Client: What is the starting design, and how does it sit?

Consultant: It is a nanobody against a bacterial aldoketomutase, with each chain numbered sequentially.

Target: MRIAHTMLRVKSMDESLDFYTNKLGLELRSHKELPGAEADLAFIRDPKSGHEIELTYNHDGRDYDLGDAFGHIAFYVESVDETFEEWRAKGVSFSLEPKTMKNGTRIAFAVDPTGYKIELIEAPEQA

Starting nanobody: QVQLVESGGGLVQAGGSLRLSCAASGFTSRITIMHWYRQAPGKEREWVAAIFVSNGGTHYADSVKGRFTISRDNAKNTVYLQMNSLKPEDTAVYYCNVYAYDEKRRSRHYWGQGTQVTVSA

The two are predicted to dock like this:
Amino acid sequence: MRIAHTMLRVKSMDESLDFYTNKLGLELRSHKELPGAEADLAFIRDPKSGHEIELTYNHDGRDYDLGDAFGHIAFYVESVDETFEEWRAKGVSFSLEPKTMKNGTRIAFAVDPTGYKIELIEAPEQA
Amino acid sequence: QVQLVESGGGLVQAGGSLRLSCAASGFTSRITIMHWYRQAPGKEREWVAAIFVSNGGTHYADSVKGRFTISRDNAKNTVYLQMNSLKPEDTAVYYCNVYAYDEKRRSRHYWGQGTQVTVSA
Repeated sequence: MRIAHTMLRVKSMDESLDFYTNKLGLELRSHKELPGAEADLAFIRDPKSGHEIELTYNHDGRDYDLGDAFGHIAFYVESVDETFEEWRAKGVSFSLEPKTMKNGTRIAFAVDPTGYKIELIEAPEQA
Repeated sequence: QVQLVESGGGLVQAGGSLRLSCAASGFTSRITIMHWYRQAPGKEREWVAAIFVSNGGTHYADSVKGRFTISRDNAKNTVYLQMNSLKPEDTAVYYCNVYAYDEKRRSRHYWGQGTQVTVSA
């Protein structure tokens, strides 16, 4: 067995698509409306791993309470500082600017348009 | 009121090119994304390409990357699909699609009637 995708409910499909594809650089694999127009779906793919994120926009106008149990999705990057400057220039919000943790790991946290936290971790390949 | 009118389809030999156009009219709410989809006989409709109105970002299905280019006219609500190096597998009805807010501020897909593209071997 293998992981097919992780699903996120989103407040705005167009803003979330822009965030994950145009700003973060992931691939849009498909964007479609379910029969009966109950929801709109998009599948975003990490081209390196093949892992997918499903974005689901429900048409009933509901709000989401993210709670405190869900943490974040994390990405390895070559440089957290360079990624921070690039994404900030594109209008990405950050809840934690680049920081070195006690264990030496360089990280930052972005916030997606729905409020999901996105962790950046400096990749060891050549960190 | 809302209309999407595709044009530019036709018959072309493999290796050839076509340019599709879609004029969008009657939208009173913000258009956010413009798309092309296609459907071959007996197949599910599949997404082909997207362009974001706000920043011009473009995205393509794997099957068309490097061969197709989506673009739009900044002065008009018109989207184009330049199709190069066409293959018989590209034979389909091509649909224009606009992603825009409805009257309840929900984002919805709006569909054109389609234009036939036939690529002969």

All structures and binding outcomes here are computed, not measured. The binder's CDR1 and CDR2 meet the target helix running from Met13 to Asn22, while its framework lies along the strand around target Ser30. CDR3 reaches target His31, Glu33, Asp40 and Tyr57.

Client: In which direction does Asn55Gly with Thr58Phe push binding?

Consultant: Downward, in the prediction, so the starting design remains the running best. Gly55 loses the CDR2 asparagine's hydrogen bond to target Asp18 and only grazes target Asn22. Position 58 makes no steady contact either way.

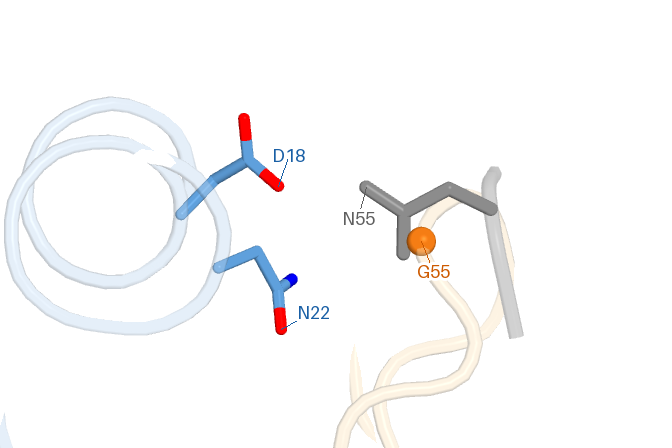
Asn55Gly near target Asp18 and Asn22, with the old side chain gray, the new orange and target residues blue. Only one of the repeated predictions is pictured each time, with dashes for its possible hydrogen bonds; the text counts only contacts that most of the models share.

Client: What's the verdict on Thr32His with Tyr101Arg?

Consultant: Favorable: stronger predicted binding, and both carry forward. In CDR1, His32 keeps threonine's packing on target Asp14 and adds a hydrogen bond. In CDR3, Tyr101 brushes that aspartate, whereas Arg101 has no steady partner. Neither mutation can take sole credit.

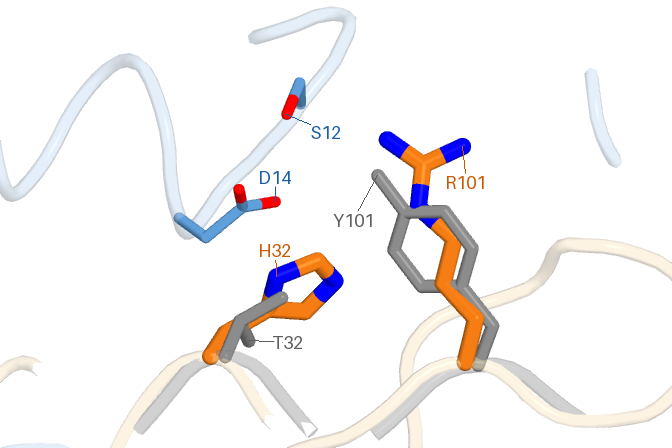
Thr32His and Tyr101Arg near target Ser12 and Asp14.

Client: Is binding lower or higher after His35Arg with Phe52Leu?

Consultant: Far lower, as modelled. His35 in CDR1 hydrogen-bonds to target His31, and Phe52 in CDR2 rests on target Leu17, Asp18 and Asn22. The variant has no reliable pose, so its contacts are unknown.

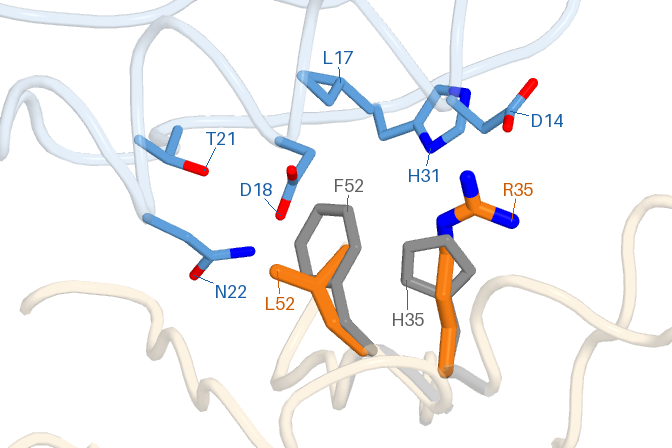
His35Arg and Phe52Leu, laid onto the earlier pose, near target Leu17, Asp18, Asn22 and His31.

Client: Predict the consequence of His109Phe for target engagement.

Consultant: Probably stronger engagement, and it joins the running best. The CDR3 histidine hydrogen-bonds to target His31 and Asp40. Phenylalanine gives that up but packs across target His31, Lys32, Glu33 and Asp40, suggesting that broad ring contact matters more here.

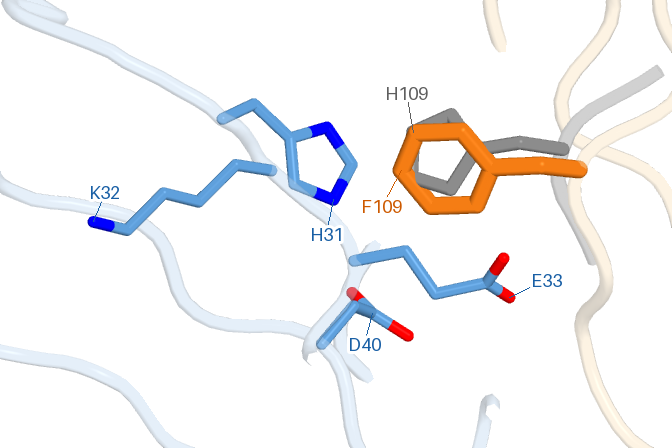
His109Phe beside target His31, Lys32, Glu33 and Asp40.

Client: Is His32Thr with Arg105Gly a gain, a loss or neutral?

Consultant: A predicted gain, and both are kept. Restored Thr32 packs on target Asp14 without histidine's hydrogen bond. In CDR3, Arg105 has no steady contact and Gly105 just skims target Tyr57. Binder Arg101 gains a salt bridge to target Glu15, perhaps because the loop settles differently.

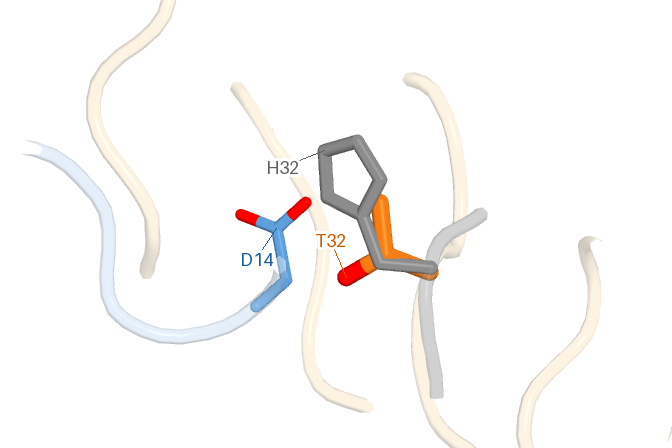
His32Thr beside target Asp14.

Client: In your view, does Asp102Gly with Phe109His gain or lose?

Consultant: It loses, by prediction. Position 102 in CDR3 has no steady contact before or after. His109 regains its hydrogen bonds but no longer packs on target Lys32 or Asp40, consistent with the earlier preference for phenylalanine.

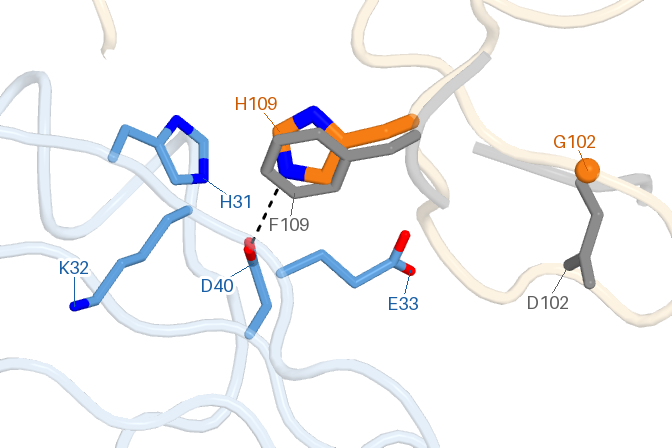
Phe109His and Asp102Gly, with target His31, Lys32, Glu33 and Asp40.

Client: Which way does Arg101Glu with Phe109His push binding?

Consultant: Sharply downward, in the model. Arg101 by now hydrogen-bonds to target Ser12 and forms salt bridges with target Asp14 and Glu15. Glutamate loses these and may be repelled by that acidic patch, while His109 again packs less widely.

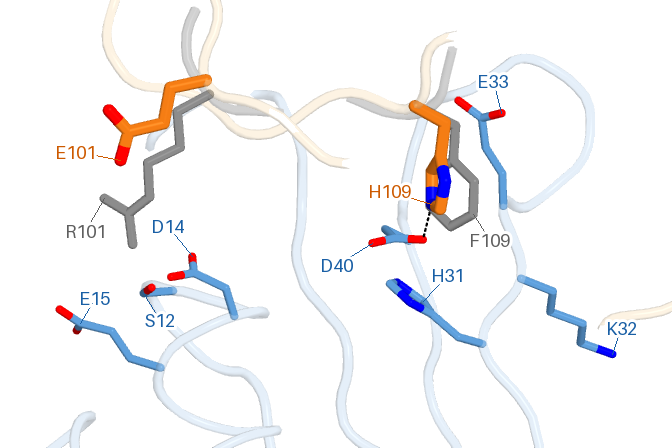
Arg101Glu and Phe109His near target Ser12, Asp14, Glu15, His31 and Asp40.

Client: What's the verdict on Arg106Trp with Phe109Asn?

Consultant: Unfavorable: weaker predicted binding. In CDR3, Arg106 only skirts the target loop around Asp60, and tryptophan packs on its Gly61. Asn109 hydrogen-bonds to target Glu33 and Asp40 but leaves target His31 and Lys32. Polar bonds again seem a poor trade for the ring.

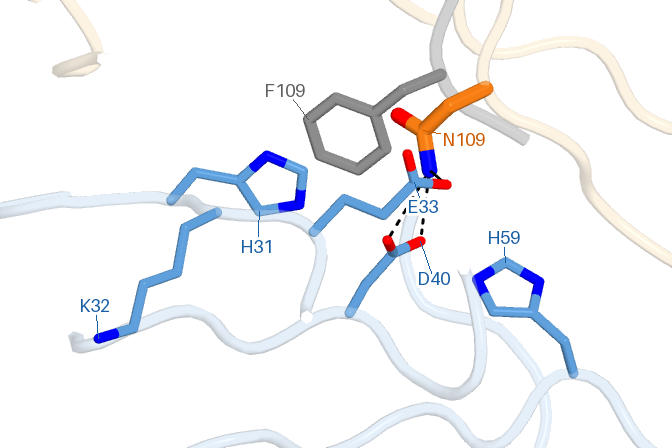
Phe109Asn near target His31, Lys32, Glu33 and Asp40.

Client: Is binding lower or higher after Ser107His?

Consultant: Lower, as computed. This CDR3 position keeps its packing and backbone hydrogen bond with target Tyr57, and histidine adds a hydrogen bond to target Asp14. However, binder Arg101 loses its bridge to target Glu15, so the larger side chain may disturb it.

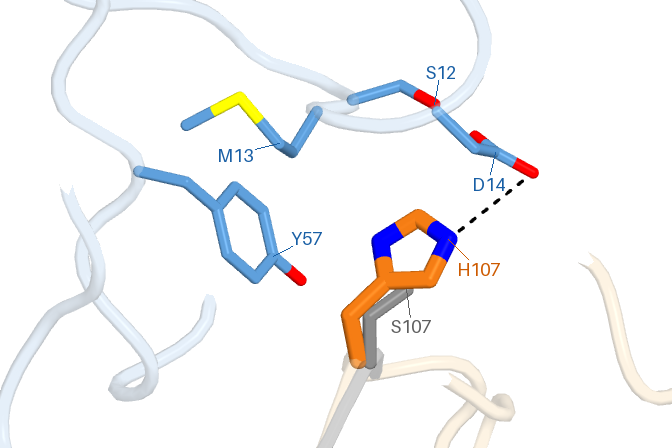
Ser107His near target Asp14 and Tyr57.

Client: What do you predict for engagement after Tyr99Lys?

Consultant: Probably much weaker engagement. Tyr99 in CDR3 packs against target Met13, Asp14, His31 and Asp40, and hydrogen-bonds to the last. Lysine offers only a salt bridge to Asp40. Binder His35 also loses its hydrogen bond to target His31, and binder Arg101 its hold on target Ser12 and Asp14.

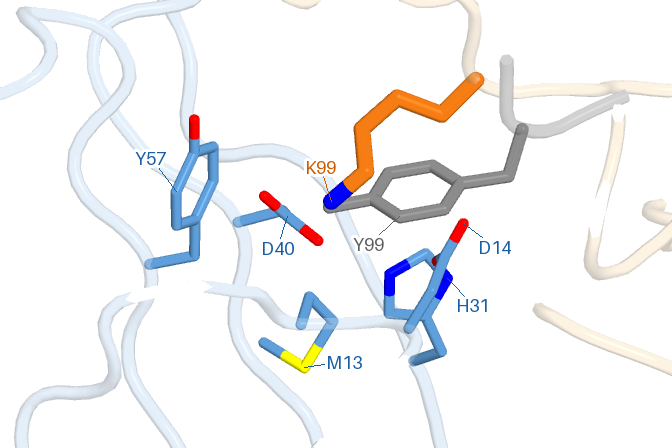
Tyr99Lys among target Met13, Asp14, His31 and Asp40.

Client: How would you label Tyr99Arg: gain, loss or neutral?

Consultant: A large predicted loss. Arginine bridges to target Asp40 and still packs on target Met13, but the other packing goes, as does binder His35's hydrogen bond. Complementary charge apparently cannot replace tyrosine's fit.

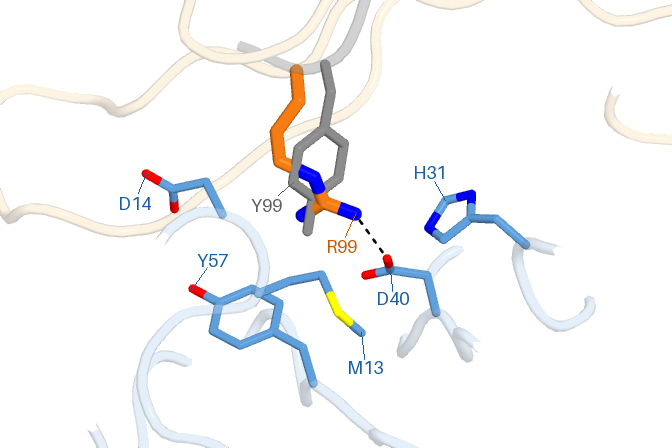
Tyr99Arg among target Met13, Asp14, His31 and Asp40.

Client: Would you call Phe52Leu with Phe109His a gain or a loss?

Consultant: Seemingly a loss, on the predictions. Leu52 retains packing only on target Leu17, His109 loses target Lys32, and binder His59 drops its hydrogen bonds to target Thr21 and Asn22. A pose survives with Leu52 here, hinting that Arg35 contributed to the earlier collapse.

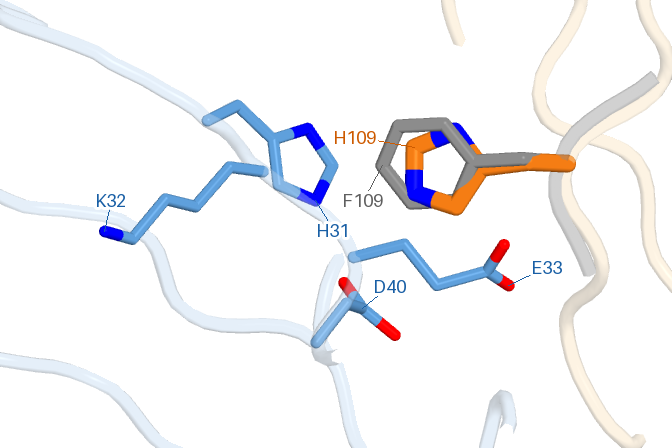
Phe109His beside target His31, Lys32, Glu33 and Asp40.

Client: In which direction does Phe52Tyr with Arg101His push binding?

Consultant: Steeply downward, as predicted, with no trustworthy pose. Tyrosine's hydroxyl might not fit where Phe52 meets the target helix, and mostly uncharged histidine is a poor substitute in Arg101's salt bridges. Their effects cannot be separated.

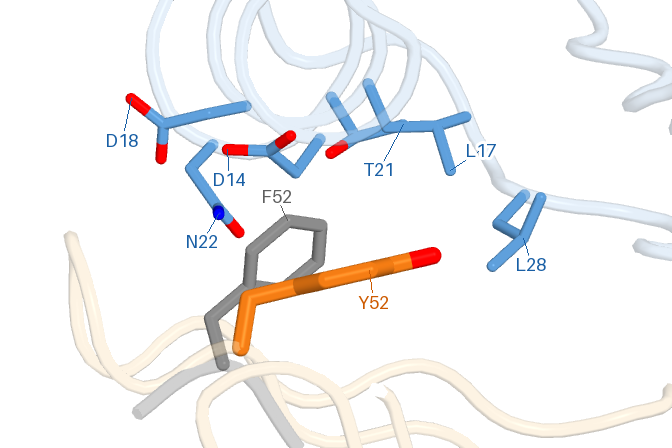
Phe52Tyr, laid onto the earlier pose, near target Leu17, Asp18, Thr21 and Asn22.

Client: What's the verdict on Phe52Glu?

Consultant: Very unfavorable: far weaker predicted binding, and no dependable pose. Replacing the ring with a negative charge beside target Leu17 and Asp18 plausibly costs hydrophobic packing and adds repulsion.

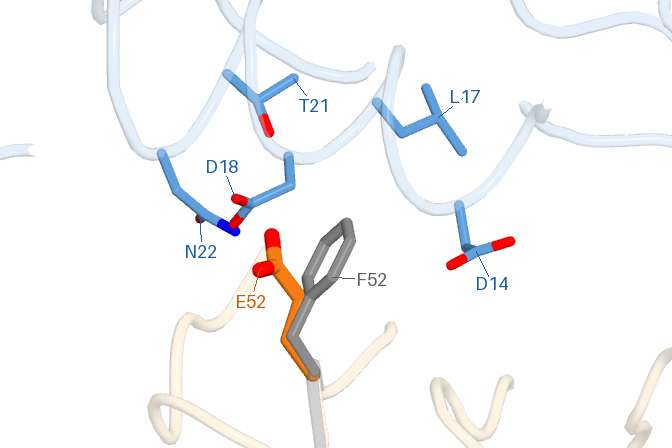
Phe52Glu, laid onto the earlier pose, near target Asp14, Leu17, Asp18 and Asn22.

Client: Is binding lower or higher after His59Met with Arg106Tyr?

Consultant: Much lower, in the model. In CDR2, Met59 preserves packing on target Thr21 and Leu28 but loses histidine's hydrogen bonds to target Thr21 and Asn22. Tyr106 trades light loop contact for packing on target Gly61. The lost bonds are a plausible cause, though not an isolated one.

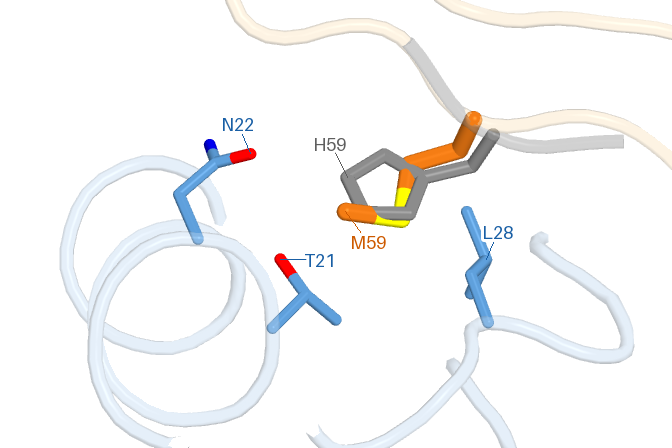
His59Met beside target Thr21, Asn22 and Leu28.

Client: Predict the consequence of Asn55Tyr with Tyr99Leu.

Consultant: Probably far weaker engagement. Tyr55 swaps the hydrogen bond to target Asp18 for bonds to target Thr21 and the Asn22 backbone, while binder His59 loses its bonds to those residues. Leu99 packs only on target Asp14, so hydrophobicity alone seems insufficient there.

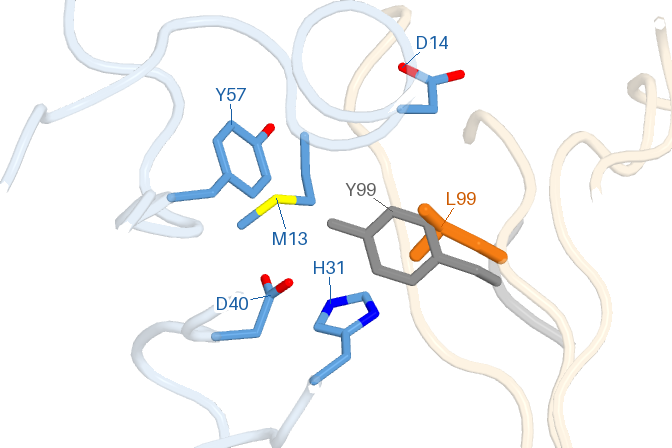
Tyr99Leu among target Met13, Asp14, His31 and Asp40.

Client: Is Phe52Ile with Gly57Thr a gain, a loss or neutral?

Consultant: A predicted loss. Ile52 makes only glancing contact with target Leu17 and Thr21, where phenylalanine packs against the helix. Position 57 in CDR2 grazes target Asn22 either way. As with Leu52, binder His59 loses its hydrogen bonds to the helix, suggesting that the ring helps seat this loop.

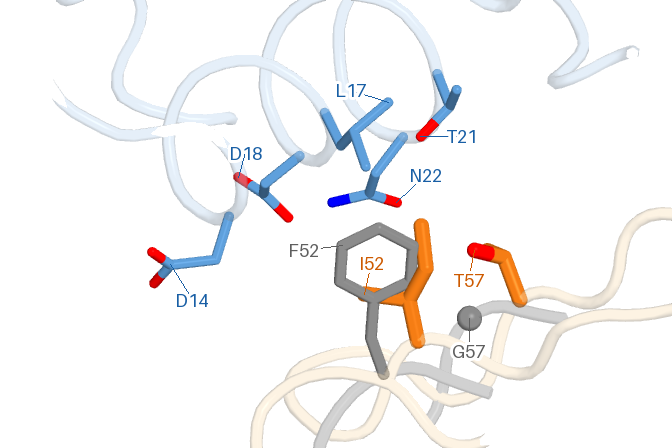
Phe52Ile and Gly57Thr near target Leu17, Asp18, Thr21 and Asn22.

Client: In your view, does Arg108Val gain or lose?

Consultant: Seemingly neither; the prediction is a wash, and Arg108 stays. This CDR3 arginine packs on target His59 and hydrogen-bonds to its backbone. Valine makes no steady contact, so those interactions appear dispensable.

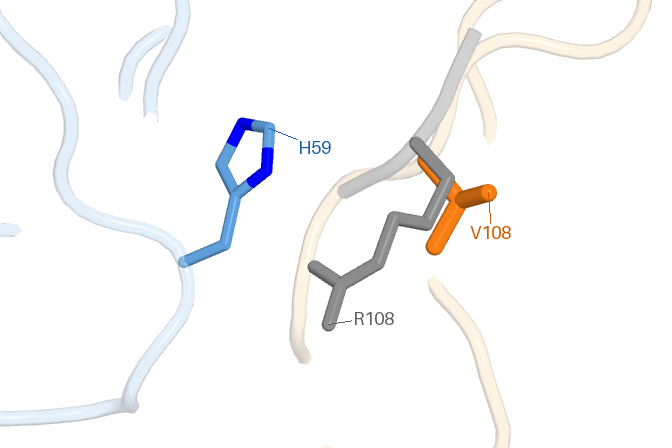
Arg108Val near target His59.

Client: Which design comes out best overall?

Consultant: The running best since the His32Thr and Arg105Gly step. It differs from the start by Tyr101Arg, Arg105Gly and His109Phe, has a confidently modelled interface, and is predicted to bind far better.

Final nanobody: QVQLVESGGGLVQAGGSLRLSCAASGFTSRITIMHWYRQAPGKEREWVAAIFVSNGGTHYADSVKGRFTISRDNAKNTVYLQMNSLKPEDTAVYYCNVYARDEKGRSRFYWGQGTQVTVSA

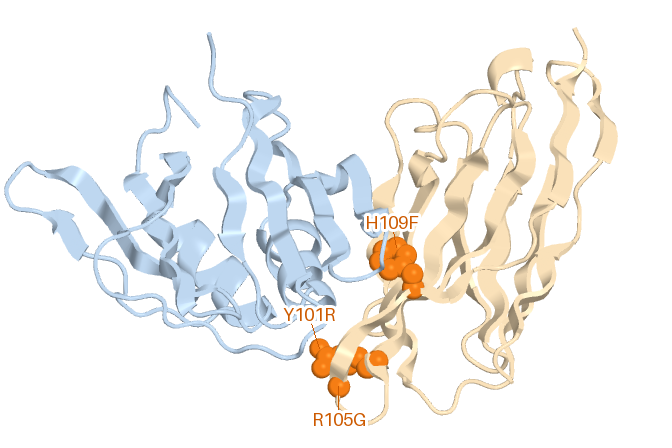
The final complex, with the target pale blue, the binder pale orange and side chains that differ from the start as orange spheres.

Client: So what does this target want from a binder?

Consultant: The predictions favor aromatic rings at key binder positions: Phe52 against the target helix at Leu17, Tyr99 between target Met13, His31 and Asp40, and Phe109 along target His31 to Glu33. They also favor positive Arg101 facing target Asp14 and Glu15, and small Ser107 beside target Tyr57.

Binder His35, Asn55 and His59 look worth keeping as hydrogen-bond partners, though each changes only alongside another mutation. Binder position 108 appears tolerant.

The predictions argue against replacing those rings with charged, aliphatic or smaller polar side chains, and against putting acids near the acidic target helix. A new hydrogen bond or salt bridge is unlikely to pay if it costs broad packing or unsettles a neighbor.